Shaping a nanobody against a cyanobacterial L-dopachrome isomerase

The target is an L-dopachrome isomerase from Cyanophyceae, and the sequence used here may be just one domain of it. The site spans a helix, the loop and strand that follow it, and part of another helix farther along the chain.

Target sequence: MPLIKVKTSVSTPEKSQIESLLKVLSAKLAQHTGKPESYVMKAFEAEVPMTFAGTTEPVCYLEIKSVGTMKPEQTKAMSQDFCQEINQFLNVPKNRIYIDSLHL

The binder is a nanobody of 126 residues, whose variable loops are called CDR1, CDR2 and CDR3.

Starting nanobody: QVQLVESGGGLVQAGGSLRLSCAASGNIFSIHLMGWYRQTPGSQRELVATIFGGGGYSAGNTNYVDSVKGRFTISGDNAKNTVYLQMSSLKPEDTAVYYCNLLDIDRLGEKEYIYWGQGTQVTVSS

Folding the sequences together gives this model.
């Protein structure tokens, strides 16, 4: 069962924006893994107290868990794609977005 | 309920070209993934190519398996809910049944809907 978990320091977006972001990330996970799944757990948490590089400027942490193996270049491409989506949806600078992927 | 209708398969000589089409009948949601998979007897279906059906920055983003990069091109026509696979420089190892796939995402908290076409045979002779 794949997991997509988003934590961010930004103010809570509209519910529809949260839903759209999580759906896009889910579709993108299937695209990069080549494995469409019916059951993907998705979670979003905003207004998390977070710091990075000594500041409280916007940050986002994205955790991805999936089944199967991915080549390093596939994981890099997926992370870049997710980073772009987070930047677009949450207006977090790309250099303040951290993505942790675990492929079991 | 969505149904996928594939067309364009057939017999072609090595080095030749074919164009596959897949039309989705029914309503699909703005955030979805369409693509092509292929299967030979005794093997699992393998990814060939996908195209993202969401809007915004990622609209129309594609992905390919390494073995078809530079030879196959996936494209979409959102107005017709249709995707195409242009296959060029075909090789005998491309011989398979090609299946259209739709991953359709209705709402958060519900399952994601997966649809498969019935498949179209592509045979590449040497």
């Amino acid at each position: 069962m794949p997991l997509i978990k988003v934590k961010t320091s930004v103010s809570t977006p509209e519910k529809s924006q949260i839903e759209s972001l999580l759906k896009v990330l889910s579709a993108k996970l299937a695209q990069h893994t080549g494995k469409p799944e019916s059951y993907v757990m998705k979670a979003f948490e905003a207004e998390v107290p977070m710091t990075f590089a000594g500041t409280t400027e916007p940050v986002c942490y994205l955790e991805i868990k999936s089944v199967g193996t991915m080549k390093p270049e596939q994981t890099k491409a997926m992370s870049q794609d997710f980073c772009q989506e987070i930047n677009q949806f949450l207006n977090v600078p790309k250099n303040r977005i951290y993505i942790d992927s675990l492929h079991l | 309920q969505v149904q996928l209708v594939e067309s364009g398969g057939g017999l072609v000589q090595a080095g030749g070209s074919l164009r596959l089409s897949c039309a989705a009948s029914g309503n699909i949601f703005s955030i979805h993934l369409m693509g092509w998979y292929r299967q030979t007897p005794g093997s699992q279906r393998e990814l060939v190519a996908t195209i993202f059906g969401g809007g915004g920055y990622s609209a129309g983003n594609t992905n390919y398996v390494d073995s078809v990069k530079g030879r196959f091109t996936i494209s979409g026509d959102n107005a017709k809910n249709t995707v195409y696979l242009q296959m060029s420089s075909l090789k005998p190892e491309d011989t398979a049944v090609y299946y259209c796939n739709l991953l359709d995402i209705d709402r958060l908290g519900e399952k994601e809907y997966i649809y498969w076409g019935q498949g179209t045979q592509v045979t590449v002779s040497s």

Residues are numbered sequentially along each chain, without an antibody numbering scheme. Every structure and outcome here is a prediction, with no binding measurement behind it. Each step makes one replacement in the nanobody and compares the result with the parent, meaning the best design up to that point.

Step 1. Leu33Ala shortens a CDR1 side chain that rests against the target's Ala30 and Gln31. Predicted affinity falls sharply. The variant has no reliable docked position, which suggests that alanine's lone methyl group cannot fill the space leucine occupies against the helix.

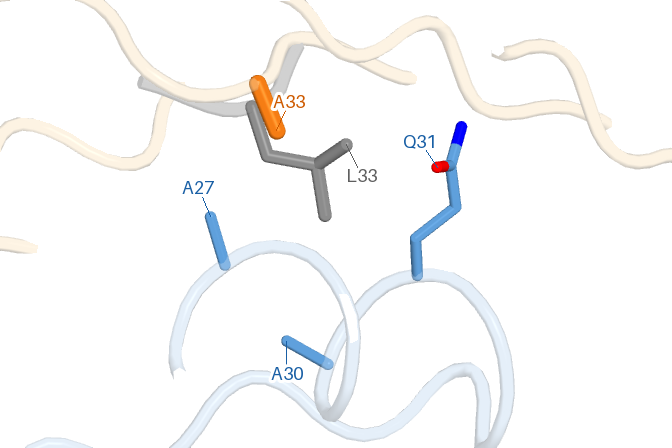
Leu33Ala overlaid on the parent's pose, with the old side chain in gray, the new one in orange and the target's Ala27, Ala30 and Gln31 in blue. Only one of the repeated predictions is pictured each time, with dashes for its possible hydrogen bonds; the discussion ignores those that don't recur across predictions.

Step 2. Phe52 in CDR2 lies across the target's Val24, Ala27 and Lys28, and Phe52Thr trades its ring for a small polar group. The design ranks far worse. Threonine only grazes the target's Lys28 and Gln31, and the binder's Glu112 loses a backbone hydrogen bond to the target's Ser38. The broad ring probably covers a nonpolar patch that threonine cannot span.

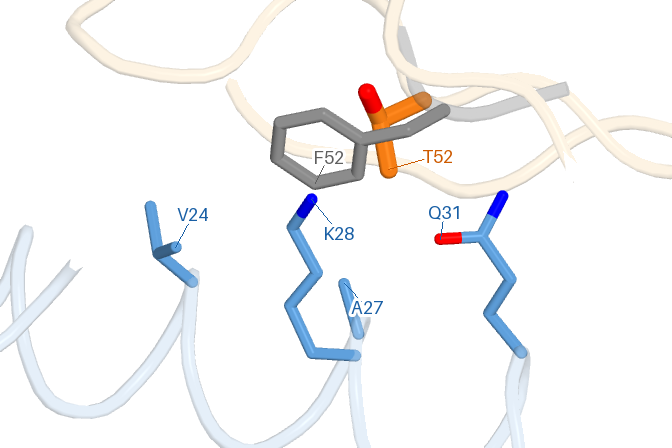
Phe52Thr beside the target's Val24, Ala27, Lys28 and Gln31.

Step 3. Ile31Trp puts the largest side chain into CDR1, where isoleucine touches the target's Ser20, Lys23 and Val24. The result is a steep fall in predicted affinity. No convincing complex emerges, perhaps because the rigid indole is too bulky to sit this close to the helix.

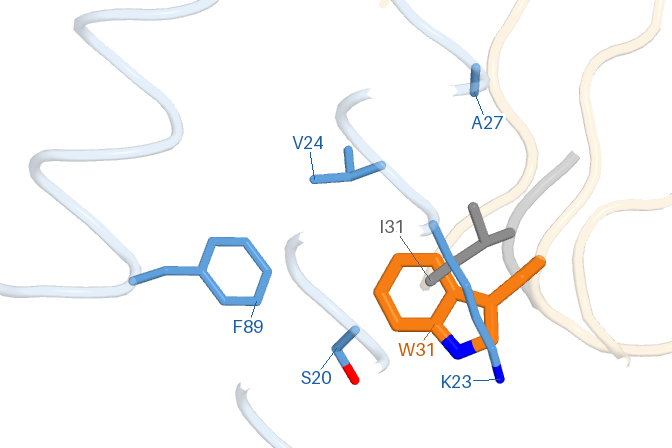
Ile31Trp with the target's Ser20, Lys23, Val24, Ala27 and Phe89.

Step 4. Leu33Phe offers an aromatic ring in place of the leucine that meets the target's Ala30 and Gln31. It ranks far below the parent. The binder's placement becomes uncertain, and since both a smaller and a larger nonpolar residue do badly, this spot seems to select for size and shape.

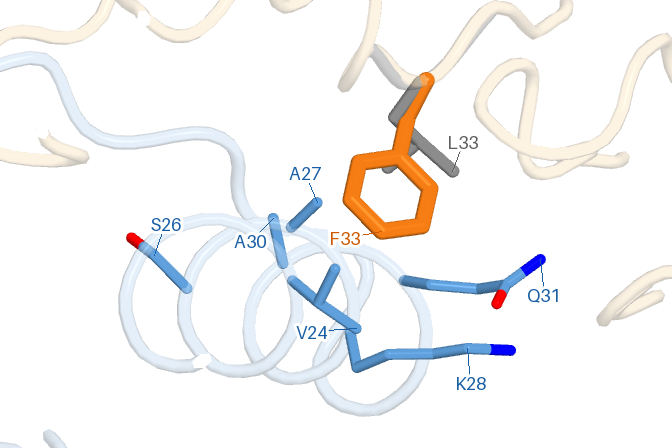
Leu33Phe superimposed on the parent's pose, near the target's Ala27, Ala30 and Gln31.

Step 5. Tyr57 in CDR2 leans on the target's Gln84 and Gln88, and its backbone forms a hydrogen bond with Gln88. With Tyr57Trp, predicted affinity falls. Tryptophan keeps both neighbors and adds the target's Glu85, while the binder's Tyr37 settles against the target's Gly34, but the bond to Gln88 disappears. Extra bulk on this polar surface may not repay that loss.

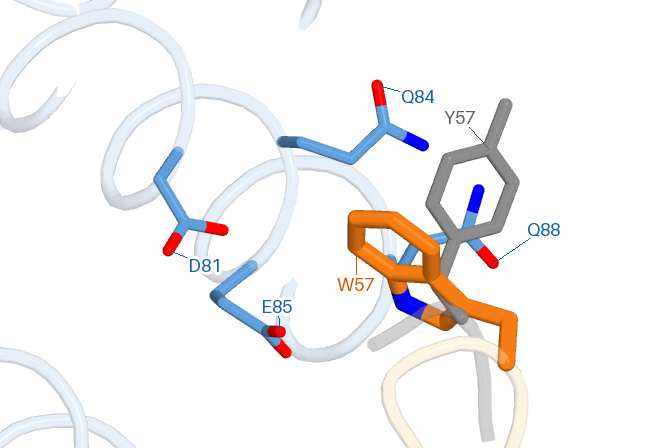
Tyr57Trp alongside the target's Asp81, Gln84, Glu85 and Gln88.

Step 6. Phe52Glu brings a negative charge to the position whose ring covers the target's Val24, Ala27 and Lys28. The variant ranks much worse. It cannot be docked with confidence, even though glutamate could in principle pair with lysine. Together with the threonine result, this points to a need for nonpolar coverage.

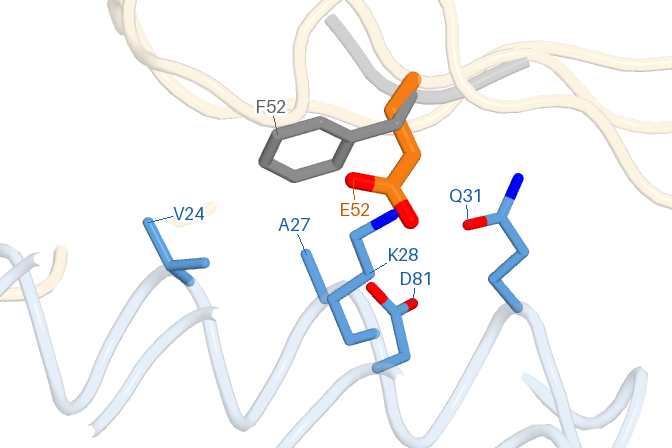
Phe52Glu placed on the parent's pose, near the target's Val24, Ala27, Lys28 and Gln31.

Step 7. Thr50Ser removes a methyl group from a CDR2 residue that makes a hydrogen bond with the target's Gln31. Predicted affinity goes down. Serine preserves the bond, and the binder's Tyr37 gains contact with the target's Gly34, so the contacts do not explain the drop. Threonine's methyl may help hold its hydroxyl in position.

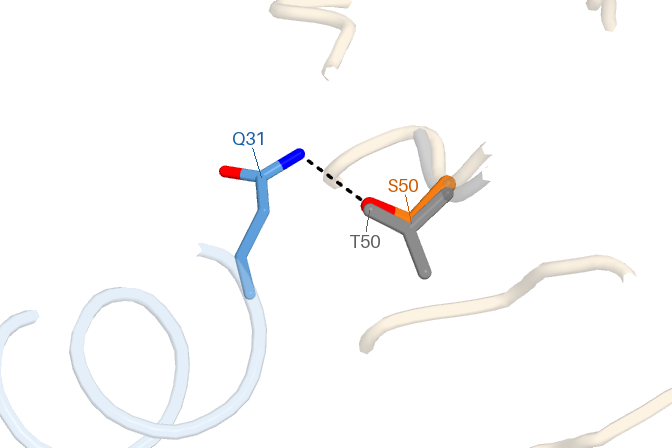
Thr50Ser next to the target's Gln31.

Step 8. Leu103 in CDR3 presses against the target's Pro36, and Leu103Asp substitutes a short, charged side chain. This ranks far worse. No dependable binding arrangement is found. Proline's hydrocarbon ring is a natural partner for leucine, whereas aspartate would probably have to shed water there with little in return.

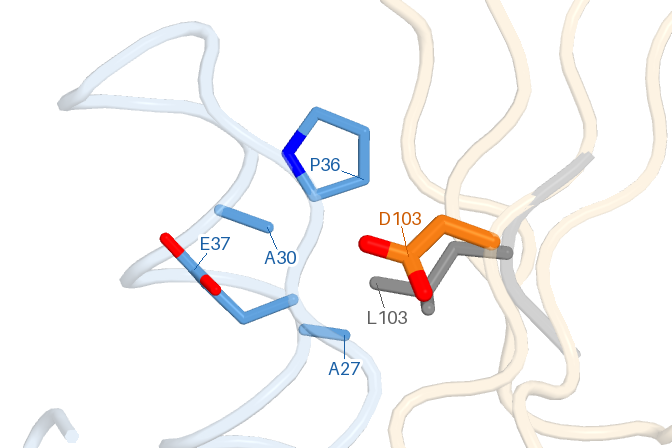
Leu103Asp laid over the parent's pose, with the target's Ala27, Ala30, Pro36 and Glu37.

Step 9. Asn101Asp turns an amide into an acid at a CDR3 position that only brushes the target's Pro36. Predicted affinity drops heavily. The complex is no longer modelled with confidence, which so faint a contact hardly explains. A charge may be unwelcome near the proline, or asparagine may support the shape of CDR3.

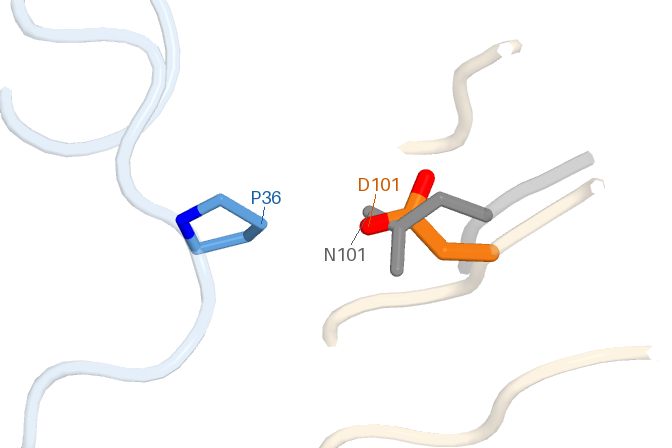
Asn101Asp near the target's Pro36.

Step 10. Arg107Glu reverses the charge of a CDR3 residue in glancing contact with the target's Lys23. Predicted affinity rises, and this design becomes the parent. Glu107 forms a salt bridge with Lys23 and also bonds to it through its own backbone. Elsewhere, the binder's Gly109 gains a backbone hydrogen bond to the target's Lys42, and the binder's Tyr37 nestles against the target's Gly34. Exchanging repulsion for attraction beside the lysine is the likely cause.

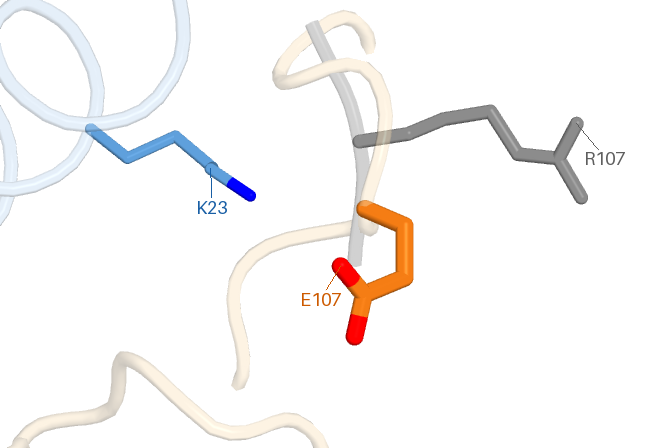
Arg107Glu and the target's Lys23.

Step 11. Ile31Val trims one carbon from the CDR1 residue that, in this parent, contacts the target's Lys23 and Val24. The design ranks better and takes over as parent, carrying Glu107 with it. Valine keeps the same partners, while the binder's Glu112 loses a backbone-to-backbone hydrogen bond with the target's Ser38. These contacts leave the gain unexplained, though a preference for a compact side chain would also fit the tryptophan result.

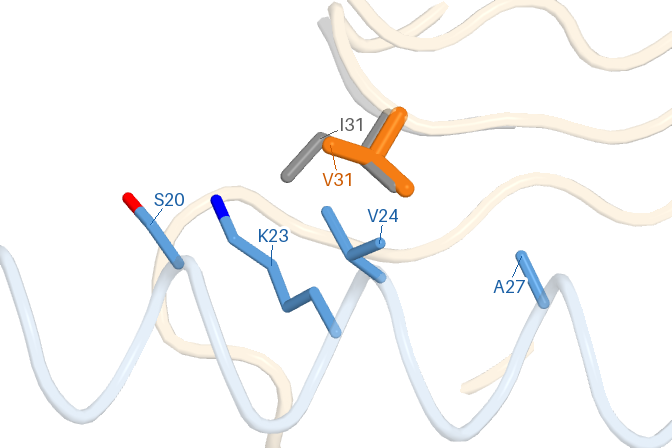
Ile31Val against the target's Ser20, Lys23, Val24 and Ala27.

Step 12. Ile51Thr makes a CDR2 position smaller and more polar where isoleucine just skims the target's Gln31. There is a large fall in predicted affinity. Threonine skims Gln31 too, so the interface offers no explanation. This isoleucine commonly points into a nanobody's core and may help brace the neighboring Thr50 and Phe52.

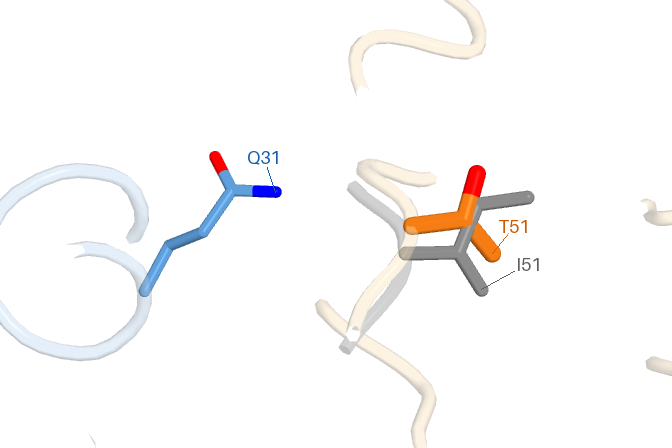
Ile51Thr close to the target's Gln31.

Step 13. Ile114 in CDR3 lies along the target's Pro36, Glu37 and Ser38, and Ile114Leu moves its branch point without changing its size. The variant ranks far worse. Leucine retains only Pro36. The binder's Tyr37 now reaches that proline too, but its Gly109 loses the bond to the target's Lys42. Branching next to the backbone seems to suit this target loop better.

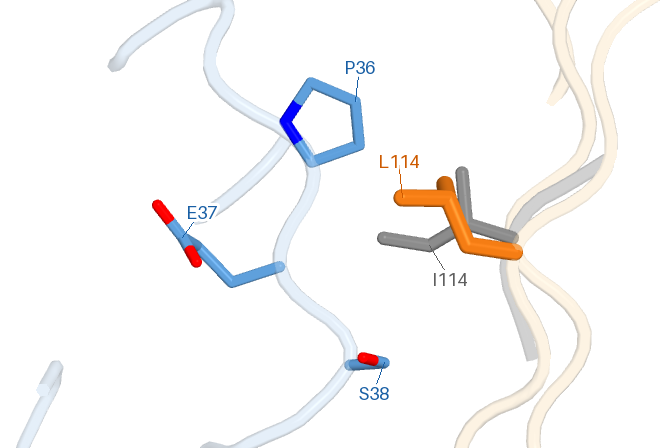
Ile114Leu along the target's Pro36, Glu37 and Ser38.

Step 14. Glu112Leu puts a hydrocarbon in place of a CDR3 glutamate that forms a salt bridge with the target's Lys42, bonds to its Ser26 and touches its Ser38 and Val40. Predicted affinity falls a long way. The variant finds no trustworthy pose. Leucine can supply neither the charge pair nor the side-chain hydrogen bond, which probably help anchor the loop.

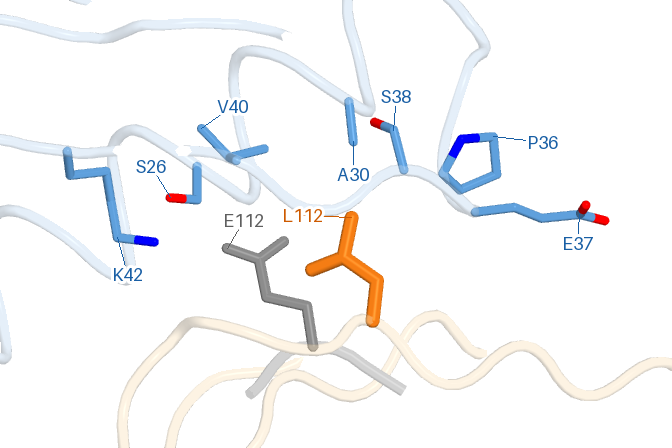
Glu112Leu among the target's Ser26, Ser38, Val40 and Lys42.

Step 15. Thr50Leu exchanges the hydroxyl that bonds to the target's Gln31 for a larger, nonpolar side chain. It ranks much worse than the parent. Leucine touches the target's Gln31 and Gly34, but the hydrogen bond is gone, as is the one from the backbone of the binder's Asn61 to Gln31. The binder's Tyr37 and Glu112 lose packing against the target's Gly34 and Ser38, respectively, while its Lys111 and Glu112 gain bonds to the target's Tyr39. Leucine appears to disrupt the polar network and shift the interface. With serine also worse, both threonine's hydroxyl and its shape seem to matter.

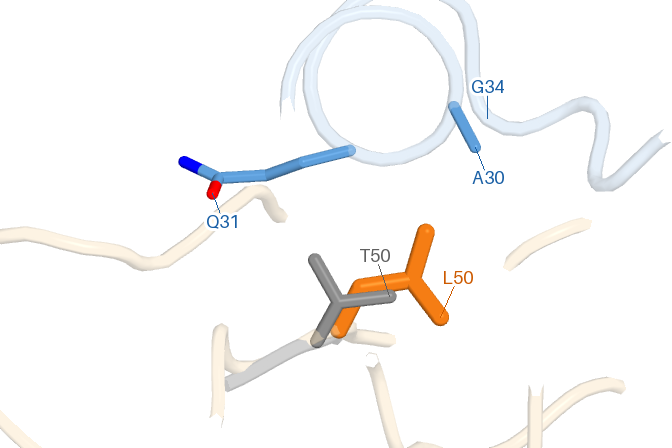
Thr50Leu beside the target's Ala30, Gln31 and Gly34.

Step 16. Leu33Tyr introduces a ring with a hydroxyl where leucine contacts the target's Ala30 and Gln31. Predicted affinity falls steeply. As with alanine and phenylalanine, the docking is unreliable, supporting the idea that this space fits a medium-sized, branched side chain.

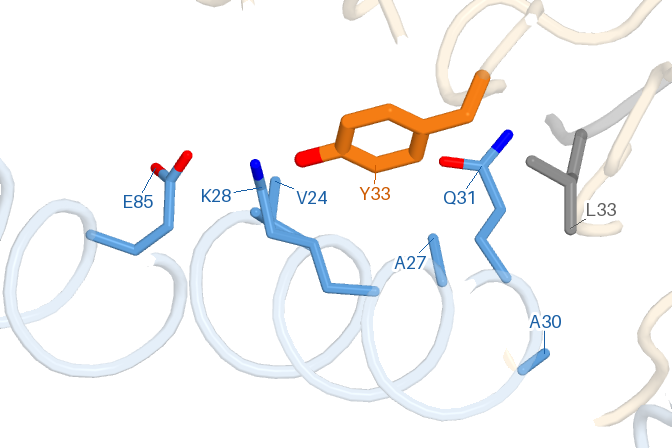
Leu33Tyr overlaid on the parent's pose, near the target's Ala27, Lys28, Ala30 and Gln31.

Step 17. Gly109Thr adds a side chain to the CDR3 residue whose backbone bonds to the target's Lys42. The design ranks far worse. Threonine makes no lasting contact with the target, and although the binder's Asn101 now rests on the target's Pro36, its Glu110 ends up near the target's like-charged Glu19. Glycine probably allows a bend in the loop that threonine resists.

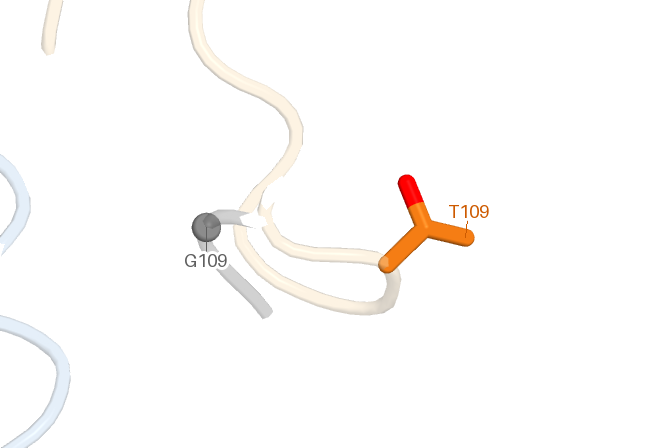
Gly109Thr, with the parent laid onto the variant's pose and no target residue near enough to draw.

The best design overall is the one from step 11, which combines Arg107Glu and Ile31Val. It ranks far better than the starting nanobody, and its interface is predicted with confidence.

Final nanobody: QVQLVESGGGLVQAGGSLRLSCAASGNIFSVHLMGWYRQTPGSQRELVATIFGGGGYSAGNTNYVDSVKGRFTISGDNAKNTVYLQMSSLKPEDTAVYYCNLLDIDELGEKEYIYWGQGTQVTVSS

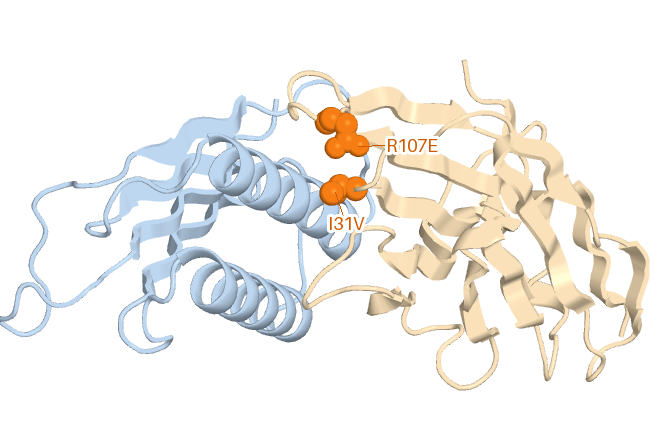
The whole final complex, with the target in pale blue, the binder in pale orange and the side chains that differ from the start as orange spheres.

So what does this target want? Along the helix running from its Lys23 to Gln31, the predictions favor closely fitted nonpolar side chains on the binder: a compact valine at 31, leucine at 33 and phenylalanine at 52. Around the target's Pro36, they favor the binder's Leu103 and Ile114, with a neutral Asn101 nearby.

The favored polar contacts are just as specific. The binder's Thr50 bonds to the target's Gln31, as do its Asn61 and Asn63, which go untested. Its Glu112 pairs with the target's Lys42, helped by the backbone of a flexible Gly109. Glutamate is preferred to arginine at binder position 107, near the target's Lys23, although only the backbone bond, and not the salt bridge, persists in the final model. Tyrosine beats tryptophan at binder position 57, against the target's Gln84.

The predictions argue against aromatic bulk at binder positions 31 and 33, shrinking 33 to alanine, polar or acidic substitutes at 51, 52 and 103, an acid at 101, and leucine in place of the polar anchors at 50 and 112. Even a residue with little direct contact, or a swap as mild as isoleucine to leucine, can carry a large predicted cost.